Target: a bacterial polymerase beta nucleotidyltransferase domain-containing protein.

Target sequence: MQQSTIVHDLSTVSNRRRILDRELERCLNLLLEHGDPEKVILFGTLAHGTIHEWSDIDLVVVEETSLPFFRRLKRLRKLLRPRVAMDIVMYTPVEFERLCAERSFFQEEILAKGKTLYEREN

Starting antibody Fv (VH and VL, each numbered sequentially): VH: QVQLVQSGAEVKKPGSSVKVSCKASGGNFAILTISWVRQAPGQGLEYLGYIRFKTDETRYNQKFKGRVTITADKSTSTAYMELSSLRSEDTAVYYCAREEEIYLGGPYQSYWGQGTMVTVSS VL: DVVMTQSPLSLPVTLGQPASISCRSSQSLVQPDYPERLYWFQQRPGQSPRRLIYKVSNRVSGVPDRFSGSGSGTDFTLKISRVEAEDVGVYYCMQSTHNPRTFGQGTKLEIK

Backbone model:
């Protein structure tokens, strides 16, 4: 008598997507509740719609702040305590405008290919 | 899903005030901004202003400066619009709306209340 | 204030035929490295307005693909490729690039 083998749930793209979407929602809620962003943009592979089991979260937060650049990352990571691999960066509106005008990465990967998750209505 | 429910119709005399409520319920994110728009009978849409719940920051259309007051109660997720020194030309349907562009968790969502008819007559 | 001028103000259309609505702003809506903040709304008879198009050309979820927006600078267009009976109503453009937000006068779409 052979026992049927129970196959564990496969690590699939749809499971990874569910995990990432839930983490994005959690993070976006925290950013909106505890900050005053003008814009939050998802970029990288998750923004293109191509999801792999190793996909991570790449975020740009545009928010007015007097903090020096390196202190912003520390604050963001303390606030979010990411549960998946995450790159997150905060720029002021002036800084973001300048980068978008001057840097091909910002023009291509963030503005052209990025996905806006939140934007303050004027 | 998010719903915006407004207070009922009102009949007012010239020179009086009216206060319209707009209660938000549902959704995965805190209410961030409520705007107010009116429409006189047979006329187009006219923007009154908005309030940001987090900061109580208000912005008014200058046409209504001094007569319009927009407030919010975060504990009940309710915004209020008060229009004073009513005139017959203030007869209109008054709408509240949530217009912020939050794309995470599905398509962009734009919600309007059912409208509140305010009639000003002697 | 930025004045938004719609044309035509009345638009009778035969069912199944295309419709086109123009919206012109008194000031440029162009922003550095950001899409113009130009929106289209539909108000069916007896209903609250609803947003159809955001940032010039993006359809709101649930809006049929027969609706499309285009334009730049000061000149914008809403097109309906094949008008259906449910499309009857008044259409408004709105800008929020400049404060305060301002609406066009509206275009009443009717079936002939």
């Amino acid at each position: 008598m052979q026992q049927s083998t129970i196959v564990h749930d496969l690590s699939t793209v749809s499971n990874r997507r569910r995990i990432l979407d839930r983490e994005l929602e959690r993070c976006l809620n925290l950013l909106l509740e505890h900050g005053d962003p003008e814009k939050v943009i998802l970029f990288g592979t998750l923004a293109h719609g191509t999801i792999h089991e190793w996909s991570d979260i790449d975020l740009v937060v545009v928010e007015e702040t007097s903090l020096p650049f390196f202190r912003r990352l520390k604050r963001l990571r303390k606030l979010l305590r990411p549960r998946v691999a995450m790159d997150i960066v905060m720029y002021t509106p002036v800084e973001f405008e300048r980068l978008c005008a001057e840097r091909s990465f910002f023009q291509e990967e963030i503005l052209a290919k990025g996905k806006t998750l939140y934007e303050r209505e004027n | 899903q998010v719903q915006l429910v407004q207070s009922g119709a009102e009949v007012k005399k010239p020179g009086s005030s009216v206060k319209v409520s707009c209660k938000a319920s549902g959704g995965n994110f805190a209410i961030l901004t409520i705007s107010w728009v009116r429409q006189a009978p047979g006329q187009g849409l006219e923007y009154l202003g908005y309030i940001r719940f987090k900061t109580d920051e208000t912005r008014y259309n200058q046409k209504f400066k001094g007569r319009v007051t927009i407030t919010a109660d975060k504990s009940t997720s309710t915004a209020y619009m008060e229009l004073s020194s009513l005139r017959s030309e203030d007869t209109a349907v008054y709408y509240c709306a949530r217009e912020e562009e939050i794309y995470l968790g599905g398509p962009y969502q734009s919600y309007w209340g059912q409208g509140t008819m305010v009639t000003v007559s002697s | 204030d930025v004045v938004m001028t719609q044309s035509p103000l009345s638009l009778p259309v035969t069912l199944g035929q295309p419709a086109s609505i123009s919206c012109r702003s008194s000031q440029s809506l162009v922003q550095p490295d950001y899409p113009e903040r130009l929106y289209w709304f539909q108000q069916r008879p007896g209903q609250s307005p609803r947003r159809l198009i955001y940032k010039v050309s993006n359809r709101v979820s649930g809006v049929p693909d027969r609706f499309s927006g285009s334009g730049s600078g000061t000149d914008f267009t809403l097109k309906i490729s094949r008008v259906e009976a449910e499309d009857v109503g008044v259409y408004y453009c709105m800008q929020s690039t400049h404060n305060p937000r301002t609406f066009g006068q509206g275009t009443k779409l009717e079936i002939k």

All structures and binding outcomes here were predicted by computation, and none was measured.

## Step 1: VH R52K

VH Arg52, in CDR-H2, formed a salt bridge with target Asp36 and lay near the like-charged target Arg120. In silico, the R52K variant's affinity declined relative to the starting design, which stayed on as the working design. The variant had no reliable pose. Lysine kept the charge, so arginine's reach or its forked hydrogen-bonding group may have mattered.

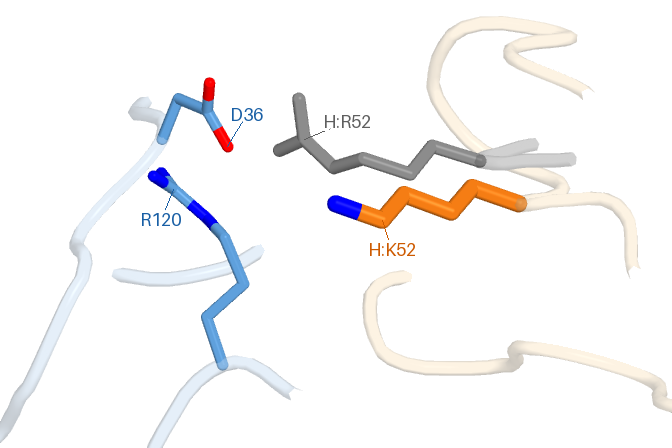
VH R52K near target Asp36 and Arg120, with the old side chain gray, the new one orange and target residues blue. In every panel, a dashed line is a polar contact in that particular model; the discussion ignores those that don't recur across predictions.

## Step 2: VH Y103W

VH Tyr103, in CDR-H3, rested against target strand residues Thr116 and Leu117 and shared a backbone hydrogen bond with the latter. Y103W appeared to impair predicted binding and was dropped. The tryptophan's position was uncertain, though its larger ring may have been hard to fit beside the paired backbones.

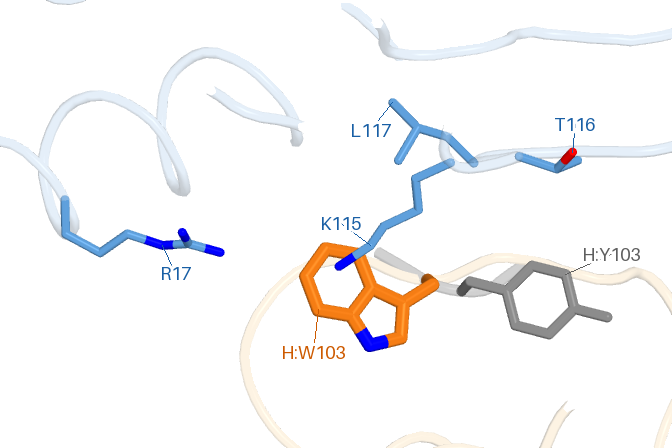
VH Y103W with target Lys115, Thr116 and Leu117.

## Step 3: VH N28H

VH Asn28, in CDR-H1, touched and hydrogen-bonded to target Glu25, and made a backbone hydrogen bond with target Asn29. Against the working design, N28H was computed to bind worse and was set aside. No dependable contacts emerged for histidine. Its ring possibly could not reproduce the smaller amide's bonding geometry.

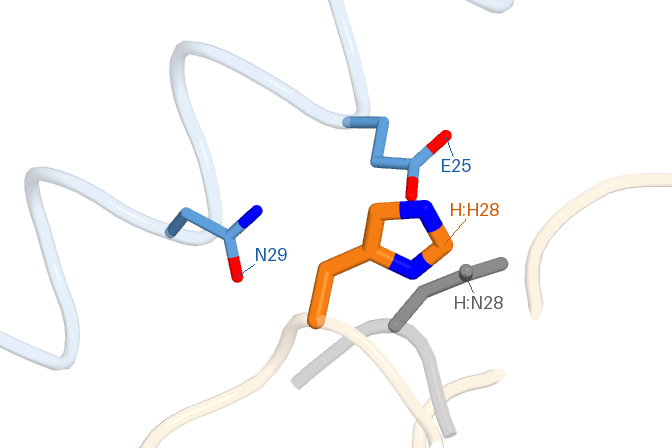
VH N28H with target Glu25 and Asn29.

## Step 4: VH L104Y

VH Leu104, in CDR-H3, lay against a target helix at Leu24, Glu25 and Leu28. Taken alone, L104Y was predicted to bind less tightly than the working design and was not kept. The modelled complex was too uncertain to show why a longer, more polar side chain fared worse in this background.

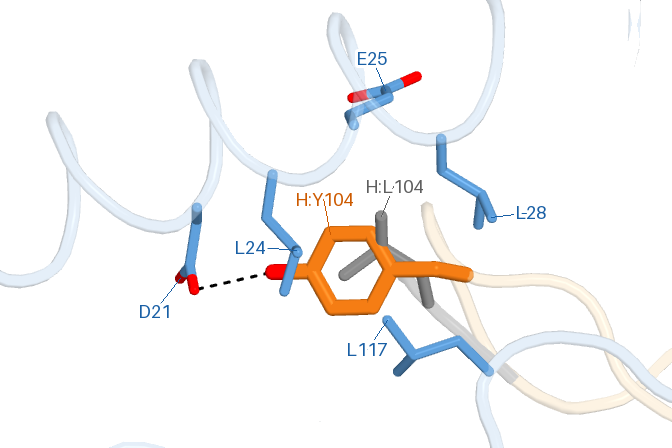
VH L104Y with target Asp21, Leu24, Glu25, Leu28 and Leu117.

## Step 5: VH R52A/L104Y

The binder was altered by R52A/L104Y, replacing both the arginine paired with target Asp36 and the leucine on the target helix. Its predicted grip loosened, and the working design stood. No trustworthy pose resulted. Alanine cannot form a salt bridge, a plausible cost, but L104Y had already lost ground alone, so the share due to R52A was unknown.

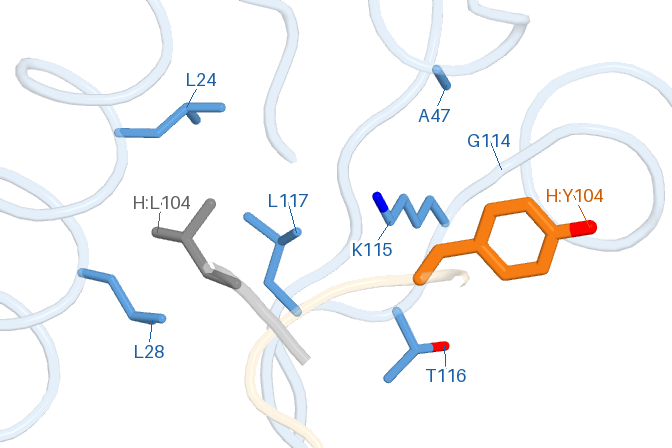
VH L104Y in the double variant, overlaid on the earlier pose, with target Leu24, Leu28 and Leu117.

## Step 6: VH Y103F / VL R101D

Y103F removed the hydroxyl from the VH ring lying on target Thr116 and Leu117. R101D reversed the charge of VL Arg101, in CDR-L3, which hydrogen-bonded to the backbone of target Asn122. In silico, affinity fell below that of the working design, and neither mutation was kept. The variant could not be placed with confidence. An aspartate might have been repelled near target Glu119 and Glu121, but the two effects were not separated.

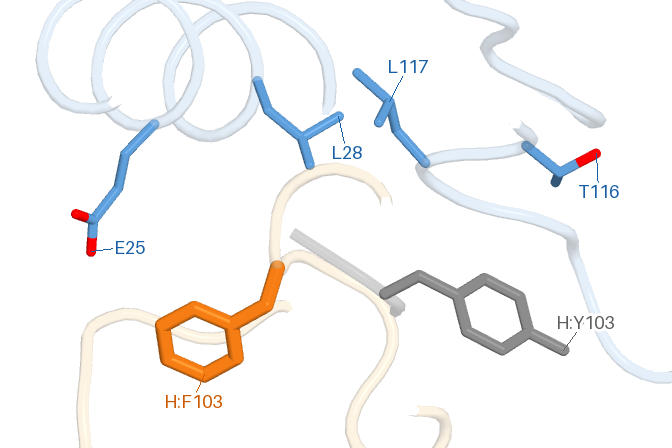
VH Y103F, overlaid on the earlier pose, with target Glu25, Leu28, Thr116 and Leu117.

## Step 7: VH R52T/L104F

R52T/L104F put a short, neutral threonine in place of the partner of target Asp36, and an aromatic ring in place of the leucine touching target Leu24, Glu25 and Leu28. The pair appeared to weaken modelled binding and was discarded. Its contacts were unresolved. Loss of the arginine fitted the earlier results at VH position 52, although phenylalanine could also have contributed.

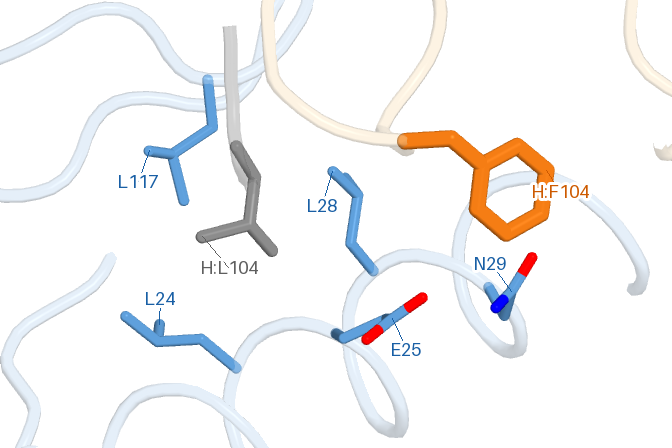
VH L104F, overlaid on the earlier pose, with target Leu24, Glu25 and Leu28.

## Step 8: VL Q31R

VL Gln31, in CDR-L1, had no stable contact with the target. Compared with the working design, Q31R came out better in predicted binding and was carried forward.

The arginine formed a salt bridge with target helix residue Glu97, suggesting that a long cation could reach an acidic partner that glutamine had left unused. The interface also shifted elsewhere. VH Ile31 met target Leu32 and Tyr118, and VH Lys54 bonded to the backbone of target Leu32, while VH Phe29 left target Leu28 and Asn29.

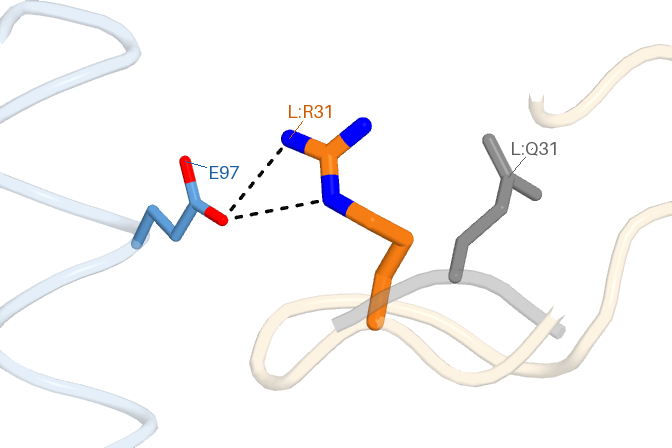
VL Q31R with target Glu97.

## Step 9: VH L104Y

L104Y was tried again, now alongside VL Arg31. Here VH Leu104 touched target Glu25 and Leu28 and shared a backbone hydrogen bond with target Leu117. The variant was predicted to bind about as tightly as the working design, so leucine stayed.

The tyrosine hydrogen-bonded to target Asp21 and lay against Asp21, Leu24 and Leu117. Nearby, VH Glu101 lost its packing with target Tyr118 and Arg120, so gains and losses may have cancelled. The contrast with step 4 suggested that the mutation's effect depended on the rest of the binder.

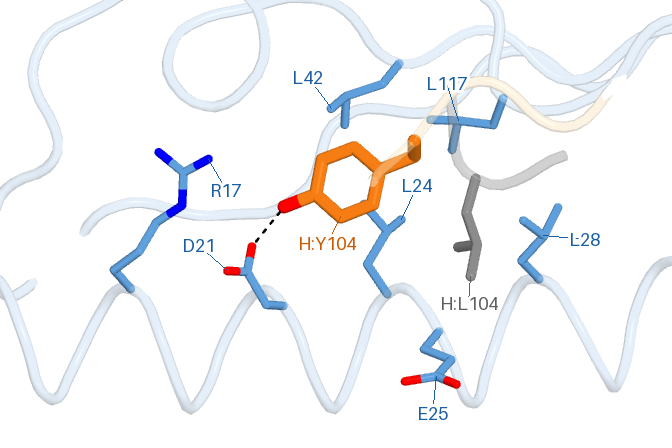
VH L104Y with target Asp21, Leu24, Glu25, Leu28 and Leu117.

## Step 10: VH Y108F

Y108F removed the hydroxyl of VH Tyr108, a CDR-H3 residue that hydrogen-bonded to target Glu121. The predicted grip remained much as it was, and tyrosine was retained. Phenylalanine made no lasting target contact, which implied that the hydrogen bond had added little, perhaps because water could satisfy the glutamate instead.

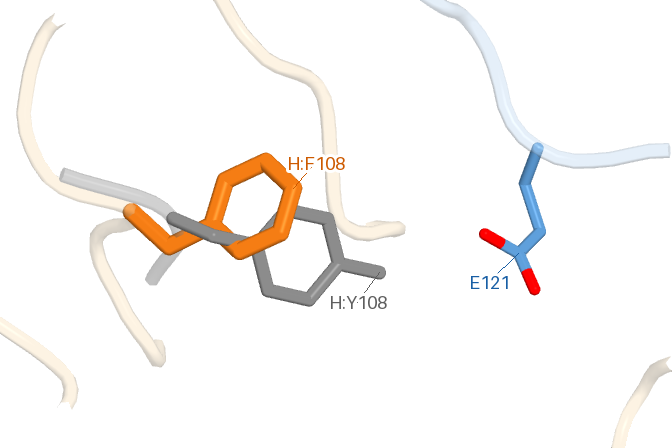
VH Y108F with target Glu121.

## Step 11: VH I102W / VL S96D

VH Ile102, in CDR-H3, touched target Thr116 and paired with the backbone of target Glu119. VL Ser96, in CDR-L3, only grazed target Asn122. In silico, I102W/S96D lowered affinity sharply relative to the working design and was rejected. No credible pose was obtained. Tryptophan's bulk could have disturbed the strand pairing, or aspartate could have been repelled by the target's acidic end, but neither mutation was tested alone.

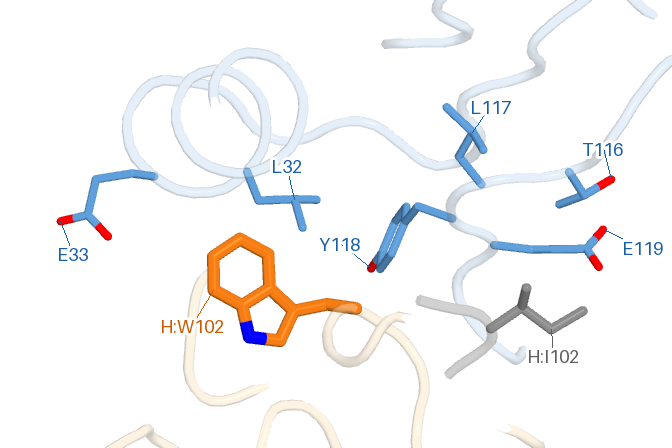
VH I102W, overlaid on the earlier pose, with target Leu32, Thr116, Tyr118 and Glu119.

## Step 12: VH G105Y / VL P32W

VH Gly105, in CDR-H3, shared a backbone hydrogen bond with target Leu117. VL Pro32, in CDR-L1, sat against target Glu97, Cys100 and Ala101. G105Y/P32W appeared to improve predicted binding, and both mutations entered the working design.

VH Tyr105 touched and hydrogen-bonded to target Glu25, while VL Trp32 covered target Phe96, Glu97 and Cys100. Elsewhere, VH Glu101 took over the backbone pairing with target Glu119 from VH Ile102. The rings probably buried more helical surface, though the gain could not be assigned to either one.

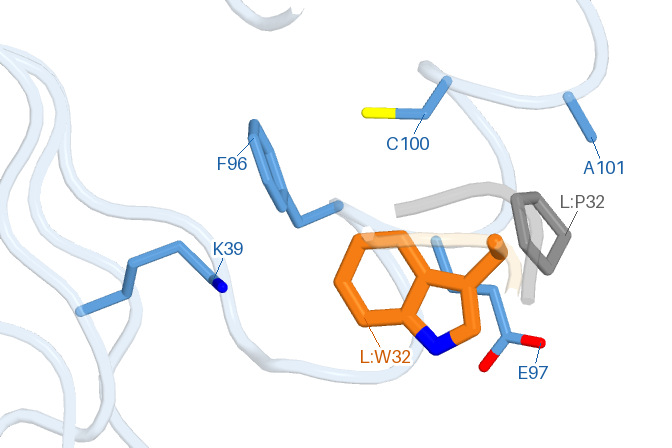
VL P32W with target Phe96, Glu97, Cys100 and Ala101.

## Step 13: VL Y34G

VL Tyr34, in CDR-L1, had touched target Lys39 and Glu119 at the start but by now had no persistent contact. Against the working design, Y34G was computed to bind better and was kept.

Glycine made no stable contact either, so the benefit was presumably indirect. VL Arg31 gained a salt bridge with target Glu119, though it also approached the like-charged Lys39, and VL Arg37 was no longer close to that lysine. Removing the ring or freeing the backbone may have let the loop arrange its charges more favorably.

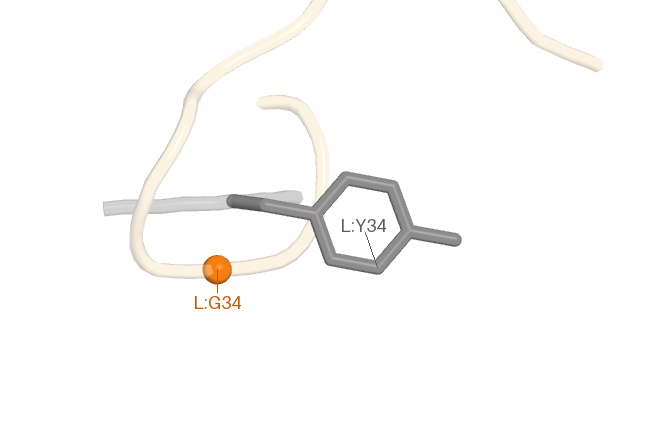
VL Y34G, with no target residue close enough to be drawn.

## Step 14: VH E101N

VH Glu101, in CDR-H3, lay against target Tyr118, Arg120 and Glu121 and hydrogen-bonded to the backbones of target Glu119 and Glu121. On its own, E101N was expected to bind about as tightly as the working design, and it was not adopted. Asparagine kept the Tyr118 contact and the backbone pairing, and added a bond to the Glu119 backbone. The main chain therefore seemed to matter more here than the negative charge.

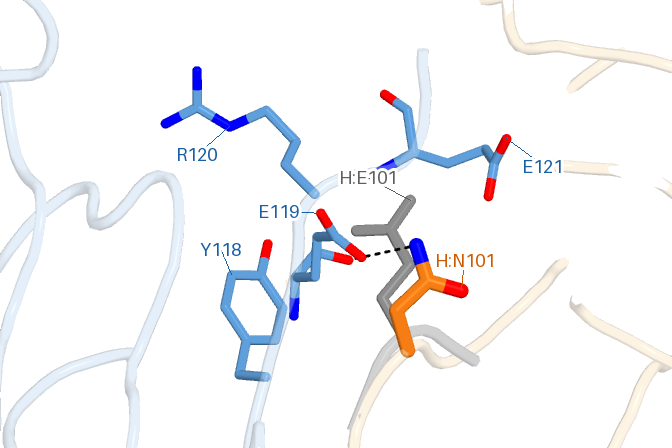
VH E101N with target Tyr118, Glu119, Arg120 and Glu121.

## Step 15: VH K54Y

K54Y replaced VH Lys54, in CDR-H2, which hydrogen-bonded to the target backbone at Leu32, Glu33 and Gly35 and leaned on Asp36. The binder's predicted grip loosened, so lysine stayed. Tyrosine only brushed target Glu33, and VL Arg37 lost its salt bridge with target Glu121. Lysine's ammonium group likely suited the carbonyls exposed at the end of the helix in a way a phenol could not.

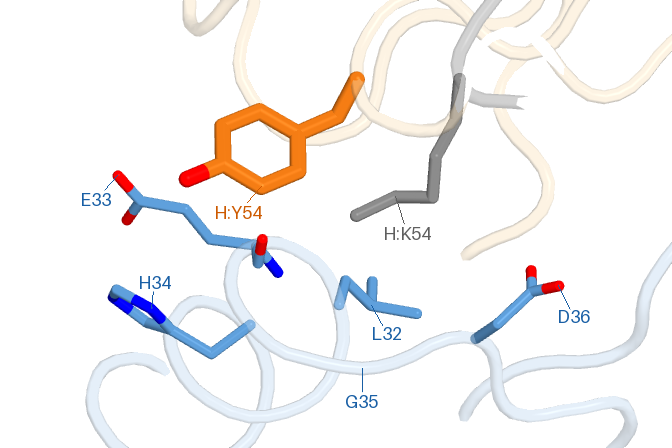
VH K54Y with target Leu32, Glu33, Gly35 and Asp36.

## Final design

The best design overall carried VH G105Y and VL Q31R/P32W/Y34G. It ranked far above the start in predicted binding, and its interface was modelled with confidence.

Final sequence: VH: QVQLVQSGAEVKKPGSSVKVSCKASGGNFAILTISWVRQAPGQGLEYLGYIRFKTDETRYNQKFKGRVTITADKSTSTAYMELSSLRSEDTAVYYCAREEEIYLYGPYQSYWGQGTMVTVSS VL: DVVMTQSPLSLPVTLGQPASISCRSSQSLVRWDGPERLYWFQQRPGQSPRRLIYKVSNRVSGVPDRFSGSGSGTDFTLKISRVEAEDVGVYYCMQSTHNPRTFGQGTKLEIK

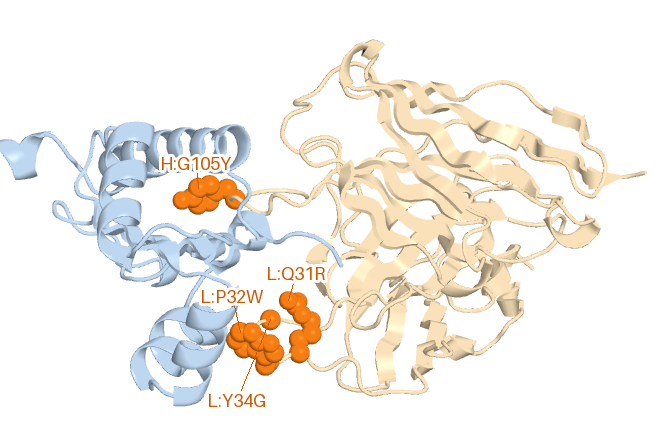
The whole final complex, with the target pale blue, the binder pale orange and side chains that differ from the start as orange spheres.

## What the predictions favored

The predictions favored a CDR-H3 paired with the target strand, through the backbones of VH Glu101 and Tyr103, with VH Ile102 and Leu104 supplying aliphatic packing on the neighboring helix. Asparagine was tolerated at VH position 101 and phenylalanine at 108. Aromatic residues at VH 105 and VL 32 helped as a pair, ending up on target Asp21 and on the patch around target Phe96, respectively.

Long, positive side chains suited the target's acidic groups and exposed carbonyls. These included VH Arg52 at target Asp36, VH Lys54 at the helix end, and VL Arg31, first at target Glu97 and finally at Glu119. Glycine was preferred at VL position 34 once tyrosine there had lost its contacts.

The predictions argued against lysine at VH 52, histidine at VH 28, tyrosine at VH 54 and tryptophan at VH 103, while tyrosine at VH 104 was at best neutral. Both variants that put aspartate in CDR-L3 also fared worse, the one with VH I102W by a large margin, but each carried a second mutation, so the case against negative charge there remained tentative.